The target is an EthD domain-containing protein from Actinomycetes, possibly a single domain of it, and the binder is a nanobody. Every structure and binding effect here comes from computation, not measurement. Residues are numbered sequentially along each chain.

Target: MARTIMMVFTNPRSAEQEAEYNAWYNQVHLKELLDVPGVVAATRYRVAEGAGTTEPSHRYVALYEVEGEPAAVFGALATRTADMSMSPALDTEGAQVVFWEAIDGGSLSR

Starting nanobody: QVQLVESGGGLVQVGGSLRLSCVVSGSFFSLSVVGWYRQAPGKRREMVADITGDGSTDYAGSVKGRFTISRDNAKKTSYLQMNNVKPEDTGVYYCRLLGVFEYWGQGTQVTVSS

The two are predicted to dock like this:
């Protein structure tokens, strides 16, 4: 289990572009992120309808598991971003990125 | 919303100095790569300098020893100190922020006159 995750919260630019945004994210973008040294897994989630969720600012999140120093992984990512294939269906201006670190003793399972 | 705002451009005489600033808002700044690019009329936009989150710098050969890139993470600002400017330094200077995504400012004009 990676001790660090990076969550990227995004929306499609419009409802009309949502299908294009999801196809691009799943078929192109996740693969490009996995090529970044230290990014070892990628999973996307959407807001679950009917779950009693507070009104979210973003309907989608990409969760990346990160191994190694977060600063080094982000630095490697930053040097590759200009060469990535970005979709016009993505709202990049509204995106939010957060790194999360595991808390010692903060994991249980059944 | 992510915004990059360049400032500090203007008219400067050959051999003079000018300091450009790029203020970033709406984005995580301290680990991003900040770059300065320039474009003269009729030419391609070219890299001038960049600085990584940990402070490592790289310069175009044409500006080494004359320009210095720096950053202040608390102010979310990058600076380009331009010394001993030459006519070929004339152009629009753009700030670029690379993180998970790529962002560009609108640019600031630098004109070197003799």
């Amino acid at each position: 289990m990676a001790r660090t995750i990076m969550m990227v919260f995004t929306n499609p630019r419009s409802a009309e572009q949502e299908a294009e945004y999801n196809a691009w994210y799943n078929q192109v973008h996740l693969k490009e992120l996995l090529d970044v040294p230290g990014v070892v897994a990628a999973t996307r989630y959407r807001v679950a309808e009917g779950a009693g969720t507070t009104e979210p600012s973003h309907r989608y999140v990409a969760l990346y598991e990160v191994e190694g120093e977060p600063a080094a992984v982000f630095g490697a990512l930053a040097t590759r971003t200009a060469d990535m294939s970005m979709s016009p269906a993505l709202d990049t201006e509204g995106a939010q990125v957060v790194f999360w670190e595991a808390i010692d003793g903060g994991s249980l399972s059944r | 919303q992510v915004q990059l705002v360049e400032s500090g451009g203007g008219l400067v005489q050959v051999g003079g100095s000018l300091r450009l600033s790029c203020v970033v808002s709406g984005s995580f700044f301290s680990l991003s790569v900040v770059g300065w690019y320039r474009q003269a009329p009729g030419k391609r936009r070219e890299m001038v300098a960049d600085i990584t989150g940990d402070g490592s710098t790289d310069y175009a050969g044409s500006v080494k020893g004359r320009f210095t890139i720096s950053r202040d993470n608390a102010k979310k600002t990058s600076y380009l100190q331009m010394n001993n400017v030459k006519p070929e330094d004339t152009g629009v200077y753009y700030c670029r922020l690379l993180g998970v995504f790529e962002y560009w400012g609108q640019g600031t004009q630098v004109t070197v006159s003799s």

In the nanobody's CDR1, L31 and V33 rest on a target helix at A71, F74 and A78. In CDR3, L98 lies against target A78, T81 and A82, while V100 and F101 reach a largely hydrophobic patch that includes target V8, L77, M86 and L90. Hydrogen bonds join the backbone of binder G99 to target T81, binder Y103 to the target's T92 backbone, and the backbones of binder V2 and target E93. This design is the first incumbent, the best so far, on which each mutant is built and against which it is judged. Replacements are always in the binder.

How does L31->N + S32->N + G99->P fare?

Prediction: It underperforms badly in silico, with no reliable docked position. Proline restricts the backbone and lacks an amide hydrogen, so it might disturb the bond to target T81, but the replacements cannot be separated.

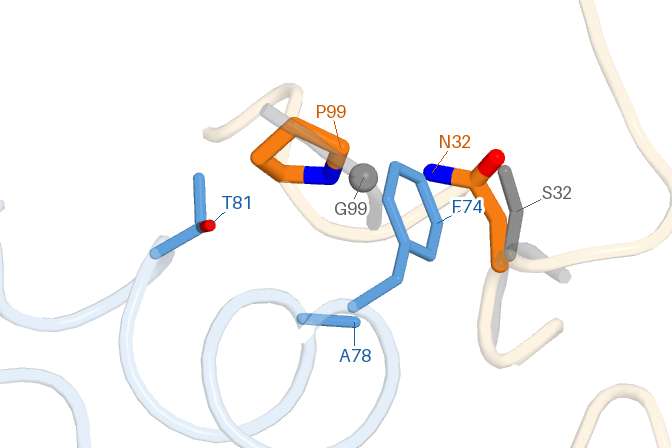
G99->P and S32->N overlaid on the incumbent's pose near target F74, A78 and T81, with old side chains gray, new ones orange and target residues blue. Throughout, dashed lines are the polar contacts of just the one model drawn; the discussion ignores those that don't recur across predictions.

What does S32->A + L98->W + G99->A do?

Prediction: Predicted binding is much weaker, and placement is uncertain. Binder L98 fits against target A78, T81 and A82, where tryptophan may be too bulky.

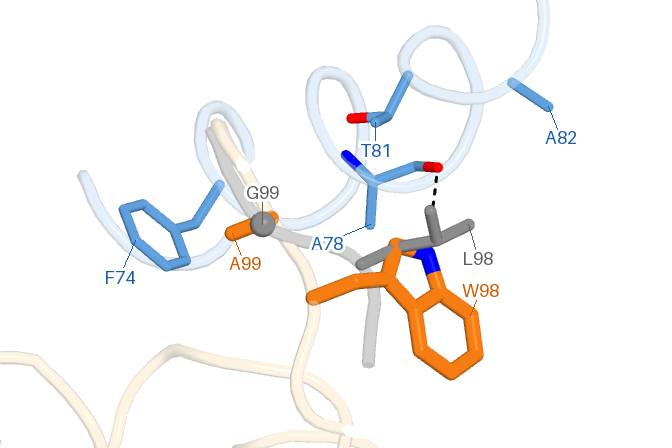
L98->W and G99->A beside target F74, A78, T81 and A82.

What follows from V100->L + Y103->Q?

Prediction: The pair is predicted to be harmful. Leucine stays in the hydrophobic patch, trading target M6 for F74, and binder F101 loses target V8. Glutamine gives up tyrosine's hydrogen bond and only grazes target T92.

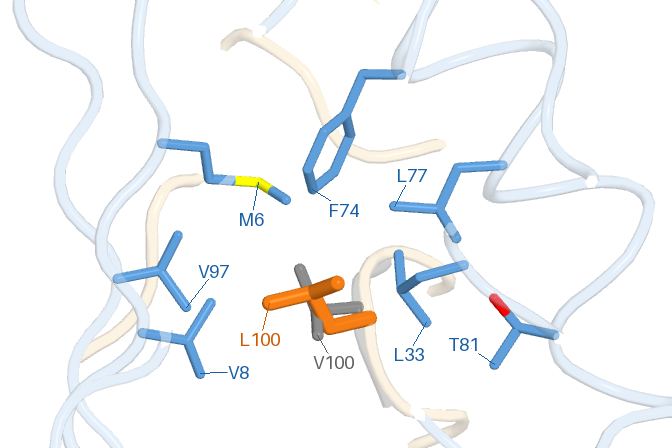
V100->L among target M6, V8, F74, L77 and V97.

How does L31->N + Y103->E compare?

Prediction: This mutant outperforms in silico and becomes the incumbent. Asparagine keeps leucine's contacts with target A71 and F74. Glutamate hydrogen-bonds to target T92 but sits near the like-charged E93, and binder V100 loses target M6. These contacts do not explain the gain.

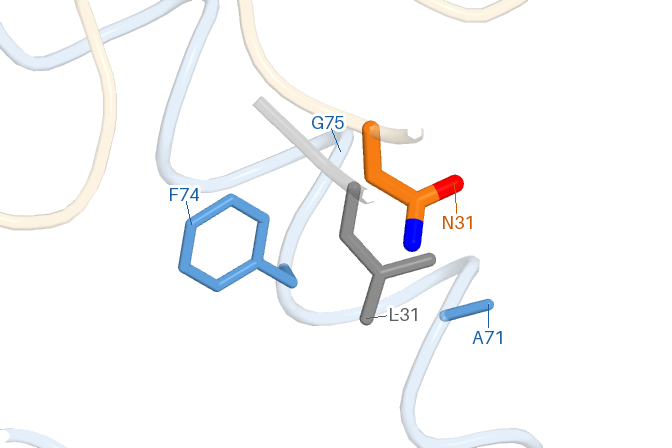
L31->N beside target A71, F74 and G75.

What is the effect of N31->G + S32->D + F101->Y?

Prediction: Modelled binding is far weaker, without a dependable pose. Glycine removes the side chain lying on target A71 and F74, aspartate adds charge nearby, and tyrosine brings a hydroxyl into mostly nonpolar surroundings. Any could contribute.

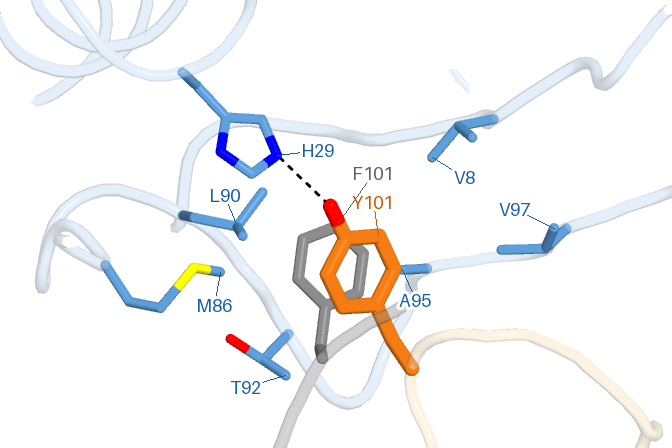
F101->Y among target V8, M86, L90, T92 and A95.

What happens with F28->L + F101->N?

Prediction: The mutant underperforms severely in silico and finds no convincing position. Binder F28 only brushes target F74 and F99, whereas F101 nestles among target V8, T10, M86, L90, T92 and A95. Losing that ring seems the likelier cause.

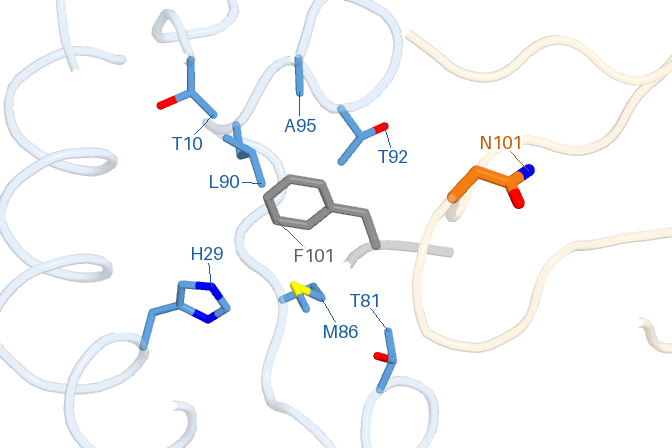
F101->N overlaid on the incumbent's pose near target M86, L90, T92 and A95.

And with G99->V + F101->N?

Prediction: This is predicted to be very harmful, again leaving the pose unresolved. Small, polar asparagine probably cannot fill phenylalanine's space, and branched valine may strain the loop beside target T81.

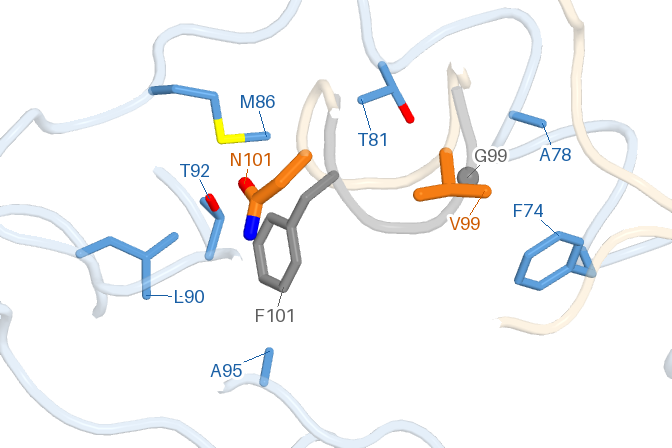
F101->N and G99->V overlaid on the incumbent's pose near target T81, M86 and L90.

Where does G99->I + F101->Q land?

Prediction: It falls far below the incumbent in silico, with no trustworthy pose. Glutamine is longer than asparagine but still polar, and isoleucine is branched like valine, so the same explanations may apply.

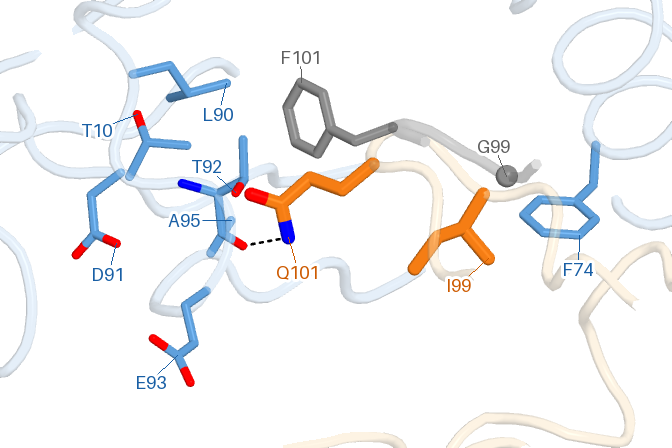
F101->Q and G99->I near target T10, F74, L90 and T92.

What comes of N31->F + V100->E?

Prediction: Predicted binding is weaker. Phenylalanine touches the same target A71 and F74 as asparagine. Glutamate keeps target V8, reaches L33 and hydrogen-bonds to H29, but abandons L77 and V97. The new bond may not repay the cost of putting a charge in this greasy site.

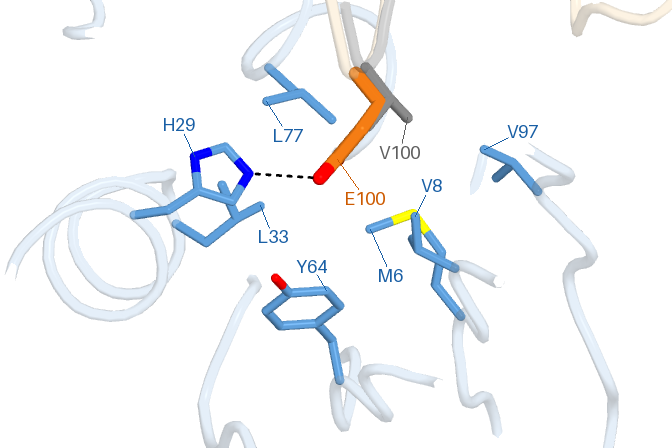
V100->E among target V8, H29, L33, L77 and V97.

How does V33->I + E103->Y perform?

Prediction: The pair is predicted to be helpful and makes the new incumbent. Isoleucine offers slightly more nonpolar surface to the same target A78 and T79. Tyrosine restores the bond to the target's T92 backbone and removes the negative charge near E93. Either may account for the gain.

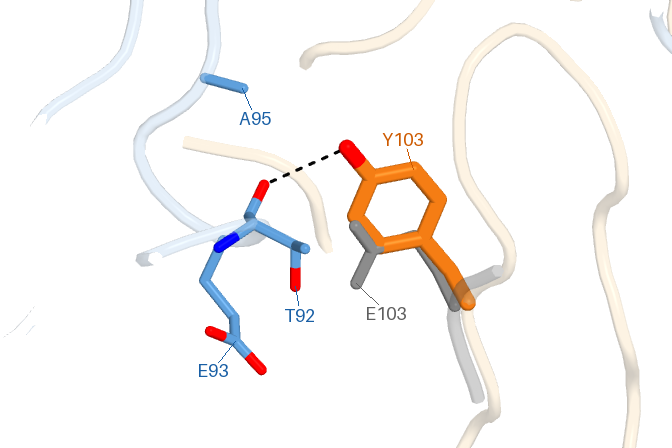
E103->Y beside target T92, E93 and A95.

What does F101->L + Y103->W bring?

Prediction: Computed binding is much weaker. Tryptophan preserves tyrosine's interactions with target T92, but leucine retains only target M86 and T92, suggesting that hydrophobicity alone is insufficient at 101. Binder V2 also loses its bond to target E93, and binder F28 leaves target F74.

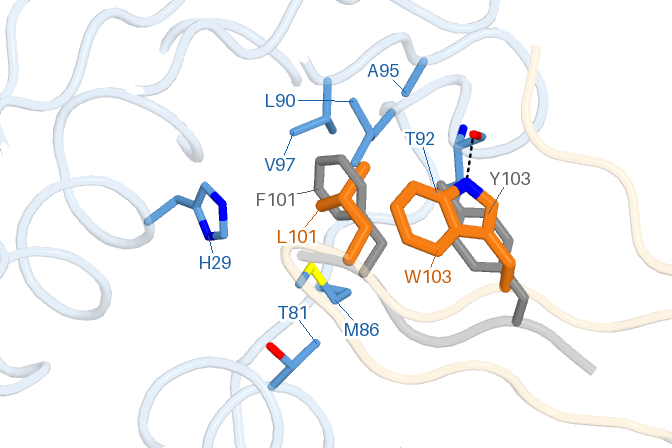
F101->L and Y103->W near target M86, L90, T92 and A95.

What about N31->P + I33->F + Y103->R?

Prediction: The mutant underperforms heavily in silico and cannot be placed with confidence. Proline may distort CDR1, phenylalanine may crowd target A78 and T79, and arginine removes the ring lying on target T92.

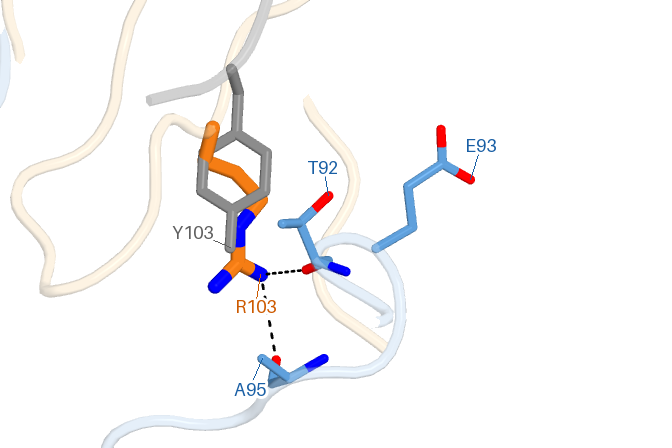
Y103->R beside target T92, E93 and A95.

How does S32->L + R96->L + Y103->F turn out?

Prediction: Predicted binding is far weaker, with no settled pose. Phenylalanine lacks the hydroxyl needed for tyrosine's bond to target T92. Binder S32 and R96 hardly reach the target, so their replacements might act through loop shape.

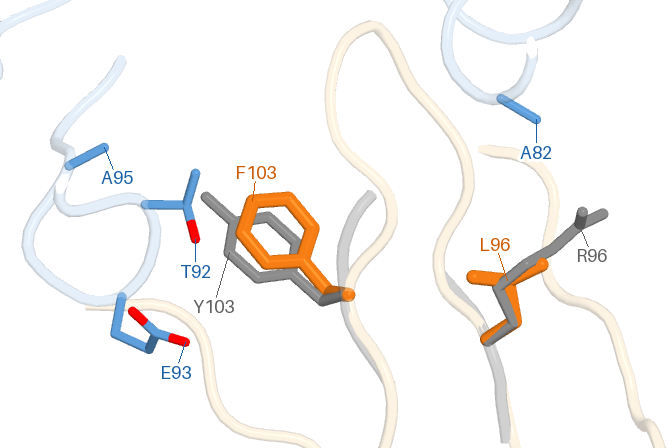
Y103->F and R96->L overlaid on the incumbent's pose near target A82, T92 and E93.

What results from F28->L + N31->L + I33->V?

Prediction: It underperforms in silico. Both leucines keep their predecessors' partners, target F74 for position 28 and target A71 and F74 for 31. Valine loses target T79, and the bond from binder V2 to target E93 disappears, which may explain the decline.

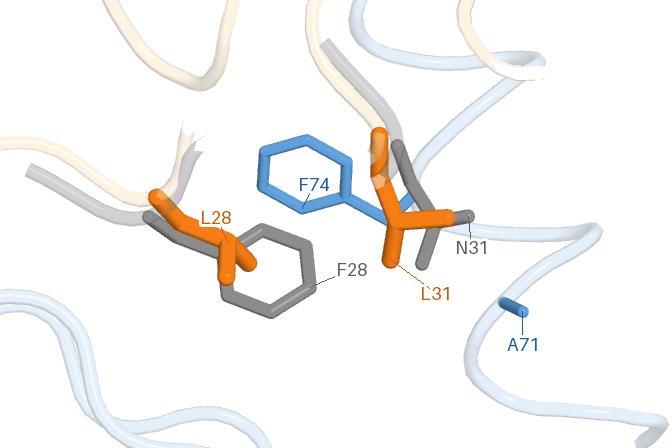
N31->L and F28->L beside target A71 and F74.

How does G99->F + Y103->Q measure up?

Prediction: The pair is predicted to be very harmful. The new ring reaches target F74, L77 and F99, and the bond to T81 survives. However, glutamine loses its hold on target T92, binder N31 leaves target A71, I33 leaves target T79, and V2 loses its bond to target E93. The ring may wedge the partners apart.

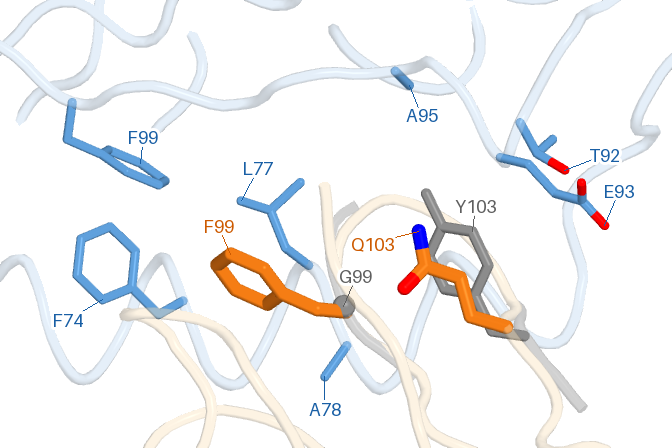
G99->F and Y103->Q near target F74, L77, T92 and F99.

What is the verdict on F28->L + N31->W + G99->A?

Prediction: It outperforms in silico and takes over as incumbent. Leucine adds target V97 and F99 to its contact with F74, and tryptophan extends from target A71 and F74 to P70 and F99. Alanine touches target F74 while keeping the bond to T81. Binder L98 gains target A78, and binder E102 gains target A82. Fuller nonpolar coverage plausibly explains the result. Both F28->L and G99->A appeared in losing mutants, so their neighbours seem to matter.

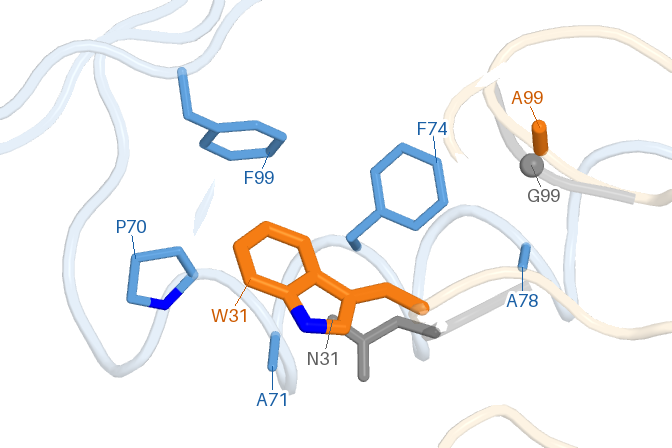
N31->W and G99->A beside target P70, A71, F74 and F99.

What does I33->V + R96->K + L98->D change?

Prediction: Modelled binding is much weaker. Valine keeps target A78 and T79, while lysine loses arginine's faint touch on A82. Aspartate retains target T81 but leaves A78 and A82, whose methyl groups offer a charge no partner. Binder A99 and V100 also lose target F74, and V2 its bond to target E93.

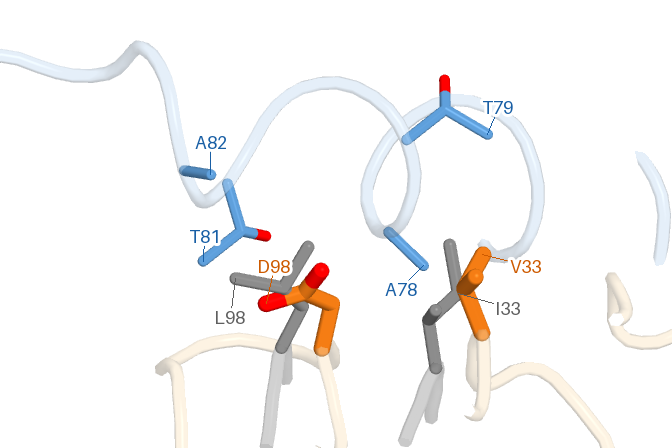
L98->D and I33->V beside target A78, T79, T81 and A82.

How does G26->R + I33->K + F101->G do?

Prediction: It underperforms drastically in silico, with no credible pose. Glycine removes the ring from among target V8, M86 and L90, lysine puts charge by target A78, and arginine adds bulk near target A95.

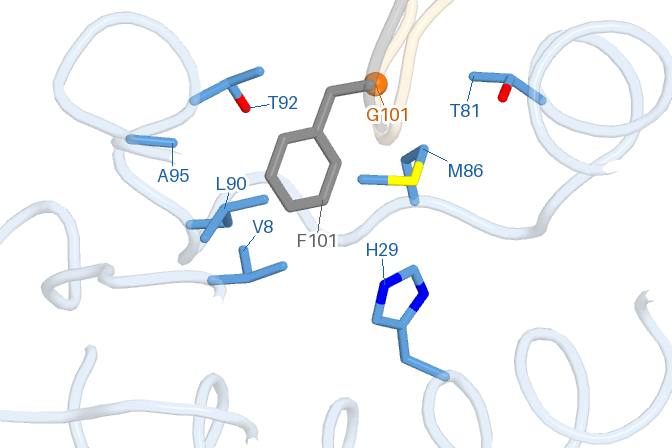
F101->G overlaid on the incumbent's pose near target V8, M86, L90 and A95.

The overall best design carries F28->L + L31->W + V33->I + G99->A relative to the start. It has a confidently modelled interface and far outperforms the starting nanobody in silico.

Final nanobody: QVQLVESGGGLVQVGGSLRLSCVVSGSLFSWSIVGWYRQAPGKRREMVADITGDGSTDYAGSVKGRFTISRDNAKKTSYLQMNNVKPEDTGVYYCRLLAVFEYWGQGTQVTVSS

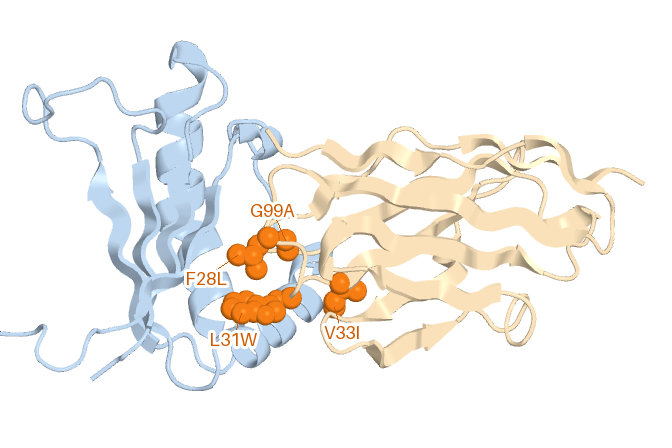
The final complex, with the target pale blue, the binder pale orange and side chains that differ from the start as orange spheres.

Against this target, the predictions favor broad nonpolar packing supported by a few hydrogen bonds. In CDR3, they favor phenylalanine at 101 against target V8, M86 and L90, valine at 100 by target L77 and V97, and leucine at 98 on the target helix. Position 99 suits a small residue, glycine or alanine, with its backbone bonded to target T81. Position 103 suits a side chain that both packs on and hydrogen-bonds to target T92, as tyrosine does, and the best design keeps the backbone bond from binder V2 to target E93. In CDR1, the favored combination is L28 and W31 around target F74 and F99, with I33 on target A78 and T79.

The predictions disfavor replacing binder F101, putting charge at 33, 98 or 100, adding bulk at 98, and going beyond alanine at 99. Every mutant changes several residues at once, so these preferences are inferred from combinations.